# Minibinder edits against a bacterial peptidase C39-like domain-containing protein

Target, a bacterial peptidase C39-like domain-containing protein: MPDIVLNVPLVGQKTGLDGRPLMQPDPSGRMAQHGWMACWYASACMVSYFYRPGPRLGLPTVWQADAGLTLQAVNSLAMAEGLKTIAKPAAGLTCDTIADLLRRHGPIWAAGTYLDGHPMAGHAIVLTGVQTPFVLYNDPWEPKAKKRPAQWINSHLLNIPNALLVKDQTRS

Starting binder: DEVLVLVMWQVNGKLIRYLREGDKKKLEEAVEEAVNLLKKYLGGYLSKEIAEKFIKYTSKFLDHIGVDSKSFKKVFRETYKRLQ

Backbone model:
Amino acid sequence: MPDIVLNVPLVGQKTGLDGRPLMQPDPSGRMAQHGWMACWYASACMVSYFYRPGPRLGLPTVWQADAGLTLQAVNSLAMAEGLKTIAKPAAGLTCDTIADLLRRHGPIWAAGTYLDGHPMAGHAIVLTGVQTPFVLYNDPWEPKAKKRPAQWINSHLLNIPNALLVKDQTRS
Amino acid sequence: DEVLVLVMWQVNGKLIRYLREGDKKKLEEAVEEAVNLLKKYLGGYLSKEIAEKFIKYTSKFLDHIGVDSKSFKKVFRETYKRLQ
């Protein structure tokens, strides 16, 4: 399977479009950085912005609360952002299967234990390319473009039905 | 360790919010939810070893984002003992 690299905009979960920290009042009225639990949102933005740039706020009450996206709400995110679930390939996530998925579906929103330094934290990232033996992805945390062996991407994927989302090209 | 990840994903937002707000009652409810989810995923029993592992990784994340992990640890250990 040939390598593929998609030019996916990098969107930070804790930063505005100008690159500065997102700041909002906390319950005490003090300004505090927002987006600590917003990887799901920033990653959905990256998938959407690959096709059409613009502001997104697919689940605004969830984003405003900065409480994180529940597992049961992933389908609600998909509906709000025009995304669909794709199945993990039977052969697993390899350079070949990821390259095929990226070619067929574009950038991939992926949920797993992908936060560096925090091996038990669930985190959403966007798969953007394959340069064998590495998978390229955008991490909204820093934010930063990163690379990892495909085995790492595969073994850290969350074992839930909707861990992989792509743009639903059958919907406008 | 997959169980720990799934439970952290489901409760961390509540933990962070209630720790920031200082809402002791809501924090206790979120911690009880975490203990019950761990038991559910582990077949009805939550060992002290796994409970302490959950505390360790959750506290590391809370510390990283500047949230009071000390209160979380205390409430979790108290709730764990009460629900045994």

All structures and outcomes described here were predicted by computation, and none was measured in an experiment.

## 1. Binder position 10

The first trial changed glutamine 10 to aspartate in the binder's first helix, where Gln10 had rested against target Leu71. The edit was expected to enhance affinity and gave the new working design. Asp10 contacted target Thr70 and Leu71 and hydrogen-bonded to the Leu71 backbone, a polar anchor that may explain the gain.

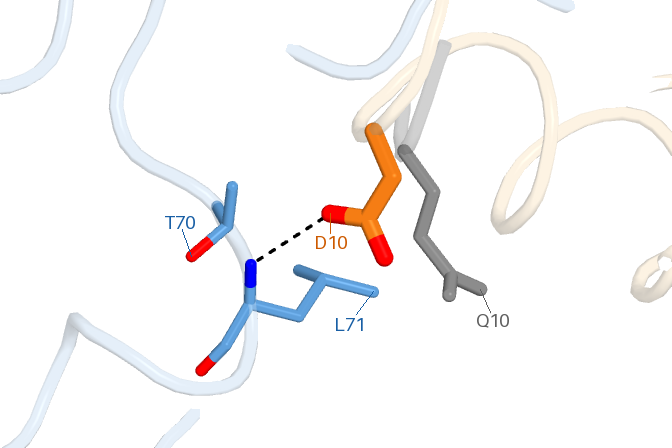
Glutamine 10 to aspartate near target Thr70 and Leu71, with the old side chain gray, the new one orange and target residues blue. The close-ups each come from a single predicted structure, whose polar contacts are dashed; only those that persist from model to model count as bonds in the text.

## 2. Binder position 5

Valine 5, which lay against target Thr113 and Met120, was changed to phenylalanine. The variant was far inferior by the score and was discarded. It could not be placed reliably on the target, possibly because the ring was too bulky for the site.

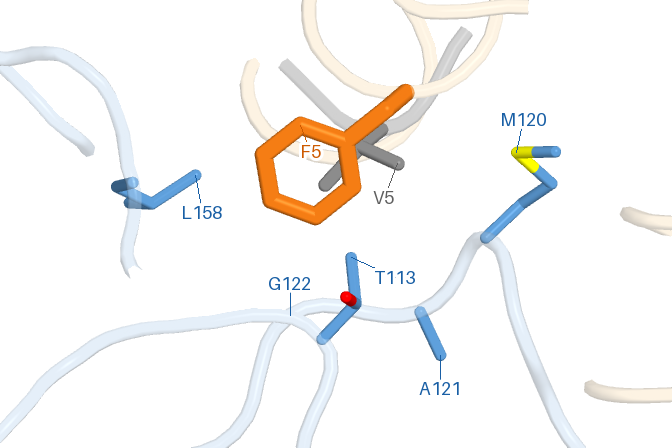
Valine 5 to phenylalanine, with target Thr113, Met120 and Leu158.

## 3. Binder position 6

The edit was leucine 6 to alanine, at a residue packed against target Leu71. It was expected to reduce affinity and was not kept. Ala6 only grazed Leu71, and binder Glu2 lost contact with target Asn159. A methyl group was probably too short to cover this hydrophobic surface.

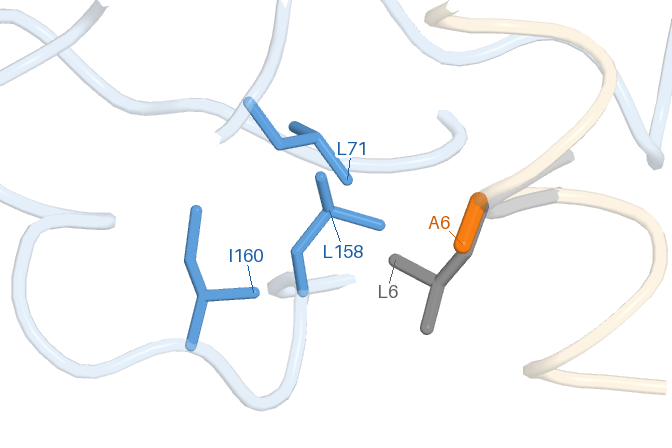
Leucine 6 to alanine, with target Leu71, Leu158 and Ile160.

## 4. Binder position 2

Changing glutamate 2 to aspartate shortened a side chain that had touched target Asn159. Predicted affinity was essentially unchanged, and Glu2 stayed. Asp2 made no persistent target contact, suggesting that the Asn159 interaction contributed little.

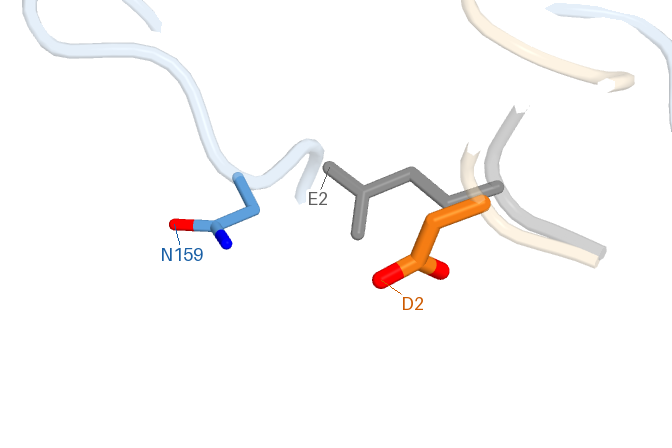
Glutamate 2 to aspartate beside target Asn159.

## 5. Binder positions 1, 12 and 13

This trial combined aspartate 1 to glutamate, asparagine 12 to methionine and glycine 13 to proline. Asp1 had contacted target Met120, Asn12 had brushed Met37, and Gly13 had brushed Met37 and Ala67. The variant was comparable by the score and was set aside.

Glu1 still met target Met120, Met12 packed against Met37, and Pro13 against Met37, Ala67 and Gly68. Binder Met8 also reached target Ala121. The added packing brought no net benefit, perhaps because proline strains a helix.

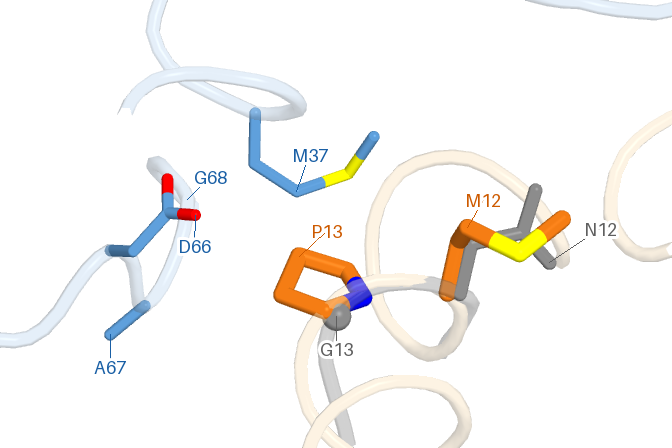
Glycine 13 to proline and asparagine 12 to methionine, with target Met37, Ala67 and Gly68.

## 6. Binder position 12

Asparagine 12, only lightly touching target Met37, was next changed to arginine. This edit was expected to enhance affinity greatly and entered the working design.

Arg12 lay against target Met37 and hydrogen-bonded to the Gly122 backbone. Binder Met8 and Phe61 gained contact with target Ala121, while Phe61 left His118 and Trp141. Methionine had also packed against Met37, so arginine's ability to donate a hydrogen bond at long reach was the likelier advantage, although methionine was never tried alone.

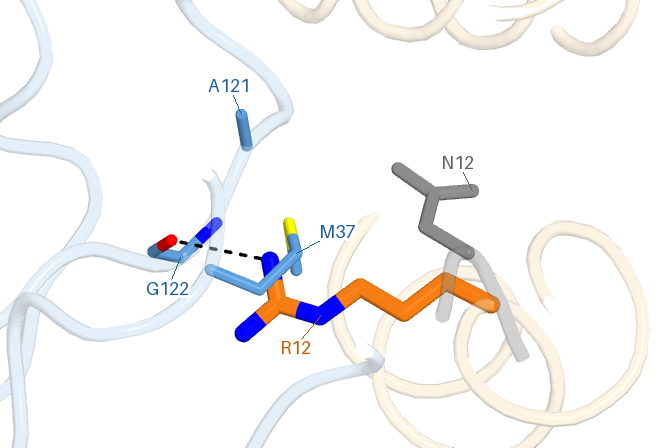
Asparagine 12 to arginine, with target Met37, Ala121 and Gly122.

## 7. Binder positions 9, 12 and 65

The edits were tryptophan 9 to lysine, arginine 12 to phenylalanine and isoleucine 65 to tyrosine. Trp9 had hydrogen-bonded to the target's Leu69 backbone and contacted Thr70, Leu71, Ala111, Gly122 and Leu158. Arg12 had engaged target Met37 and Gly122, and Ile65, in the binder's third helix, had touched target Trp36 and Trp141.

A large reduction in affinity was expected, and the edits were dropped. No dependable binding arrangement emerged. Placing a charge in a largely nonpolar site and removing arginine's hydrogen-bond donors were both plausible causes, but no edit was isolated.

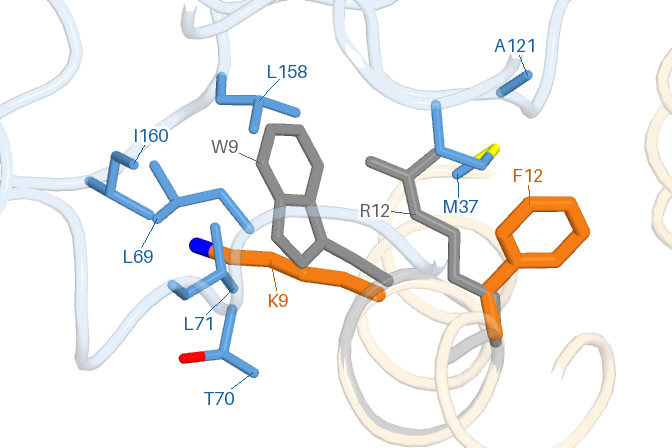
Tryptophan 9 to lysine and arginine 12 to phenylalanine, overlaid on the earlier design's pose, with target Met37, Leu69, Leu71 and Leu158.

## 8. Binder positions 16, 57 and 64

Isoleucine 16 to threonine, tyrosine 57 to leucine and histidine 64 to tyrosine were made together. On the target, Ile16 had touched Met37, Tyr57 had touched Pro119 and Met120, and His64 had touched His118 and Trp141. The combination was superior by the score and became the working design.

Thr16 remained against target Met37. Leu57 contacted target His118 and Met120, with a backbone hydrogen bond to His118. Tyr64 packed against target Leu115, Gly117 and Trp141 and hydrogen-bonded to Trp141. Binder Asp10 also gained contact with target Thr70, and Lys60 with Pro119. The third helix may have fitted the target's loop better, though no single edit could be credited.

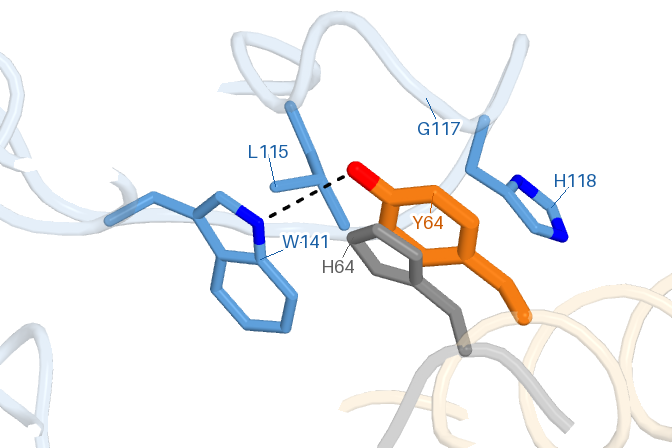
Histidine 64 to tyrosine, with target Leu115, Gly117, His118 and Trp141.

## 9. Binder position 64

Reverting tyrosine 64 to histidine removed the ring that had contacted target Leu115, Gly117 and Trp141. No appreciable change in affinity was expected, and Tyr64 was retained. His64 touched only Trp141, without the hydrogen bond, implying that the preceding gain owed more to position 16, position 57 or both.

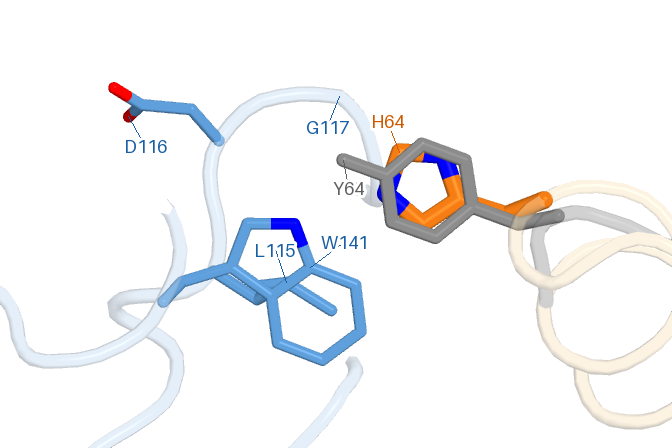
Tyrosine 64 to histidine, with target Leu115, Gly117 and Trp141.

## 10. Binder position 16

Threonine 16, adjacent to target Met37, was changed to tyrosine. By the score the two designs were about equal, so Thr16 remained. Tyr16 reached target Trp36 as well as Met37, suggesting room for a ring but little reward for one.

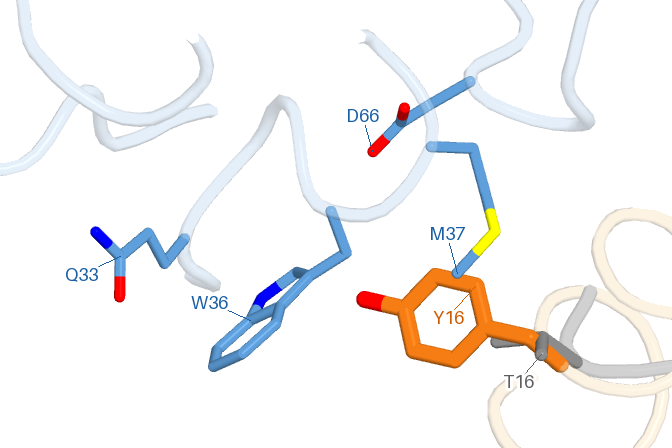
Threonine 16 to tyrosine, with target Trp36 and Met37.

## 11. Binder position 21

This trial changed glutamate 21 to tryptophan at a contact with target Pro27. The edit left predicted affinity much the same and was not adopted. Trp21 likewise touched only Pro27. Aromatic rings often stack well on proline, but this contact may have been too peripheral to matter.

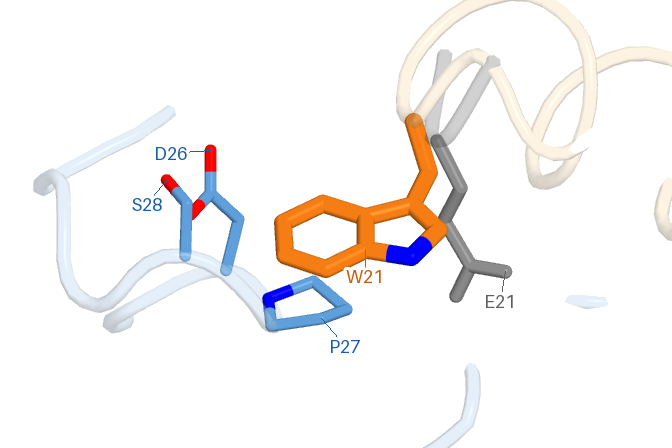
Glutamate 21 to tryptophan beside target Pro27.

## 12. Binder position 64

Changing tyrosine 64 to phenylalanine removed the hydroxyl from a residue hydrogen-bonded to target Trp141 and packed against Leu115 and Gly117. The result was similar by the score, and the working design stood. Phe64 kept the Leu115 and Trp141 packing but lost the Gly117 contact and the hydrogen bond. As with histidine, that bond appeared dispensable.

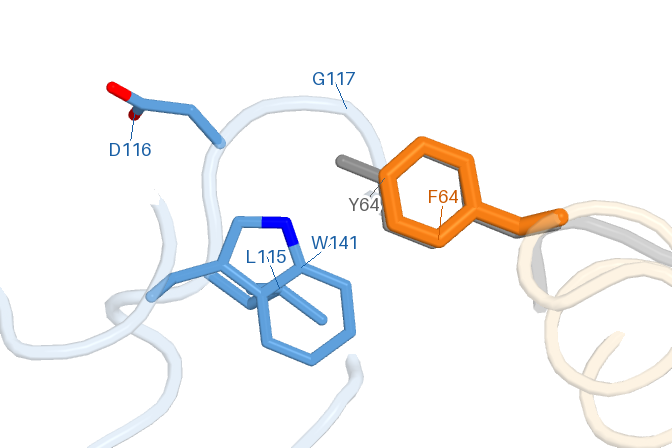
Tyrosine 64 to phenylalanine, with target Leu115, Gly117 and Trp141.

## 13. Binder positions 2, 5 and 6

The edits were glutamate 2 to threonine, valine 5 to tyrosine and leucine 6 to isoleucine. Glu2 had contacted target Asn159, Val5 had contacted Thr113 and Met120, and Leu6 had contacted Leu71 and Leu158. Together they were expected to reduce affinity sharply, and none was carried forward.

Thr2 scarcely reached target Asn159, Tyr5 added Leu158 to valine's partners, and Ile6 exchanged Leu158 for Ile160. These contacts did not explain the drop. The earlier phenylalanine result cast suspicion on the ring at position 5, but Ile6 could also have contributed.

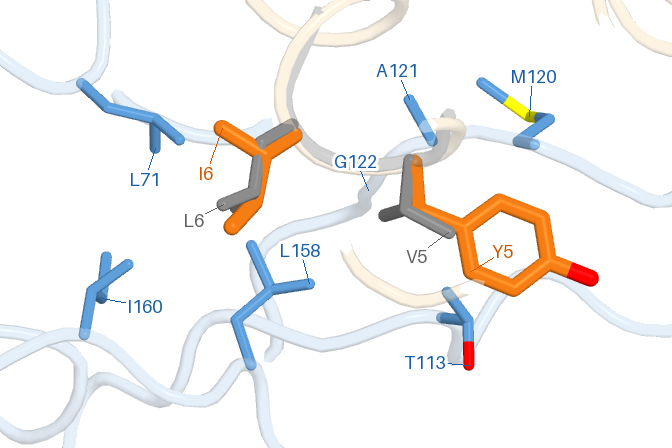
Valine 5 to tyrosine and leucine 6 to isoleucine, with target Leu71, Thr113, Met120, Leu158 and Ile160.

## 14. Binder positions 6, 57 and 61

Leucine 6 to isoleucine was combined with leucine 57 to isoleucine and phenylalanine 61 to histidine. On the target, Leu6 had touched Leu71 and Leu158, Leu57 had engaged His118 and Met120, and Phe61 had covered Met37 and Leu115. The variant proved far inferior by the score and was rejected.

Ile6 again traded target Leu158 for Ile160. Ile57 kept the backbone hydrogen bond to target His118 but packed only against Met120, and His61 touched only His118. Binder Glu2 gained target Leu158, while Asp10 lost its packing against Leu71 and Lys60 lost Pro119. Weaker hydrophobic coverage at position 61 was a plausible cause, inseparable from the changes in branching at positions 6 and 57.

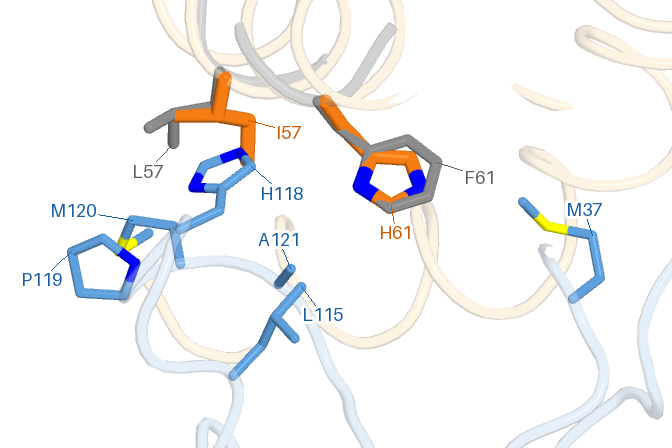
Phenylalanine 61 to histidine and leucine 57 to isoleucine, with target Met37, Leu115, His118 and Met120.

## 15. Binder position 60

Lysine 60, which lay against target His118 and Pro119, was changed to aspartate. The charge reversal was expected to have little effect on affinity, and Lys60 was kept. Asp60 made only glancing contact with His118, so neither lysine's charge nor its packing seemed important.

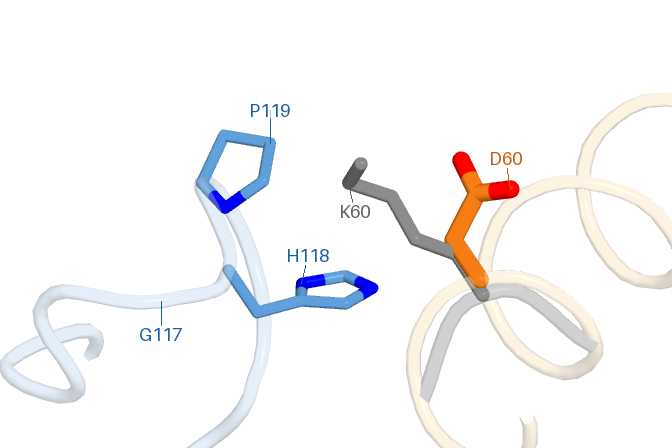
Lysine 60 to aspartate, with target Gly117, His118 and Pro119.

## The final design and the target's preferences

The best design came from trial 8 and carried Asp10, Arg12, Thr16, Leu57 and Tyr64. It was far superior to the starting binder by the score, and its interface was predicted with confidence.

Final sequence: DEVLVLVMWDVRGKLTRYLREGDKKKLEEAVEEAVNLLKKYLGGYLSKEIAEKFIKLTSKFLDYIGVDSKSFKKVFRETYKRLQ

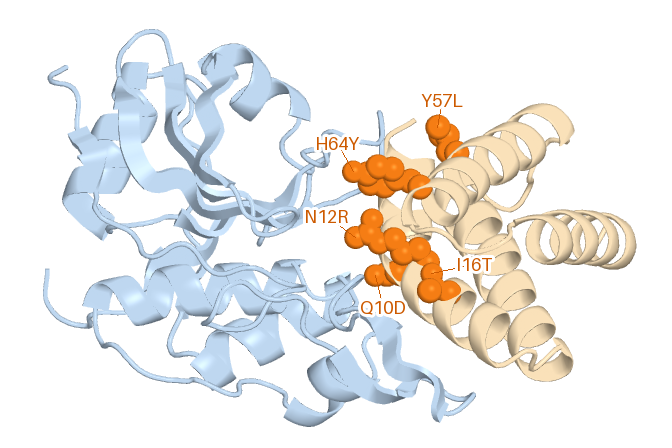
The final complex, with the target pale blue, the binder pale orange and side chains differing from the start as orange spheres.

The predictions favored hydrophobic packing supported by hydrogen bonds to the target's backbone. The clearest gains came from binder Arg12, reaching target Gly122, and Asp10, reaching Leu71. Single edits also supported a compact valine at position 5, against target Thr113 and Met120, and a leucine at position 6, against Leu71 and Leu158. Evidence from combined edits favored Trp9 beside target Leu69 and Leu71, Leu57 beside His118 and Met120, and Phe61 over Met37 and Leu115. Binder Ile65 contacted target Trp36 and Trp141 but was never varied alone.

Binder positions 2, 16, 21, 60 and 64 tolerated substitution, and extra contacts alone did not reliably help. The predictions argued against aromatic rings at position 5 and alanine at position 6 and, less certainly, against isoleucine at position 6 or replacing Trp9, Arg12 or Phe61.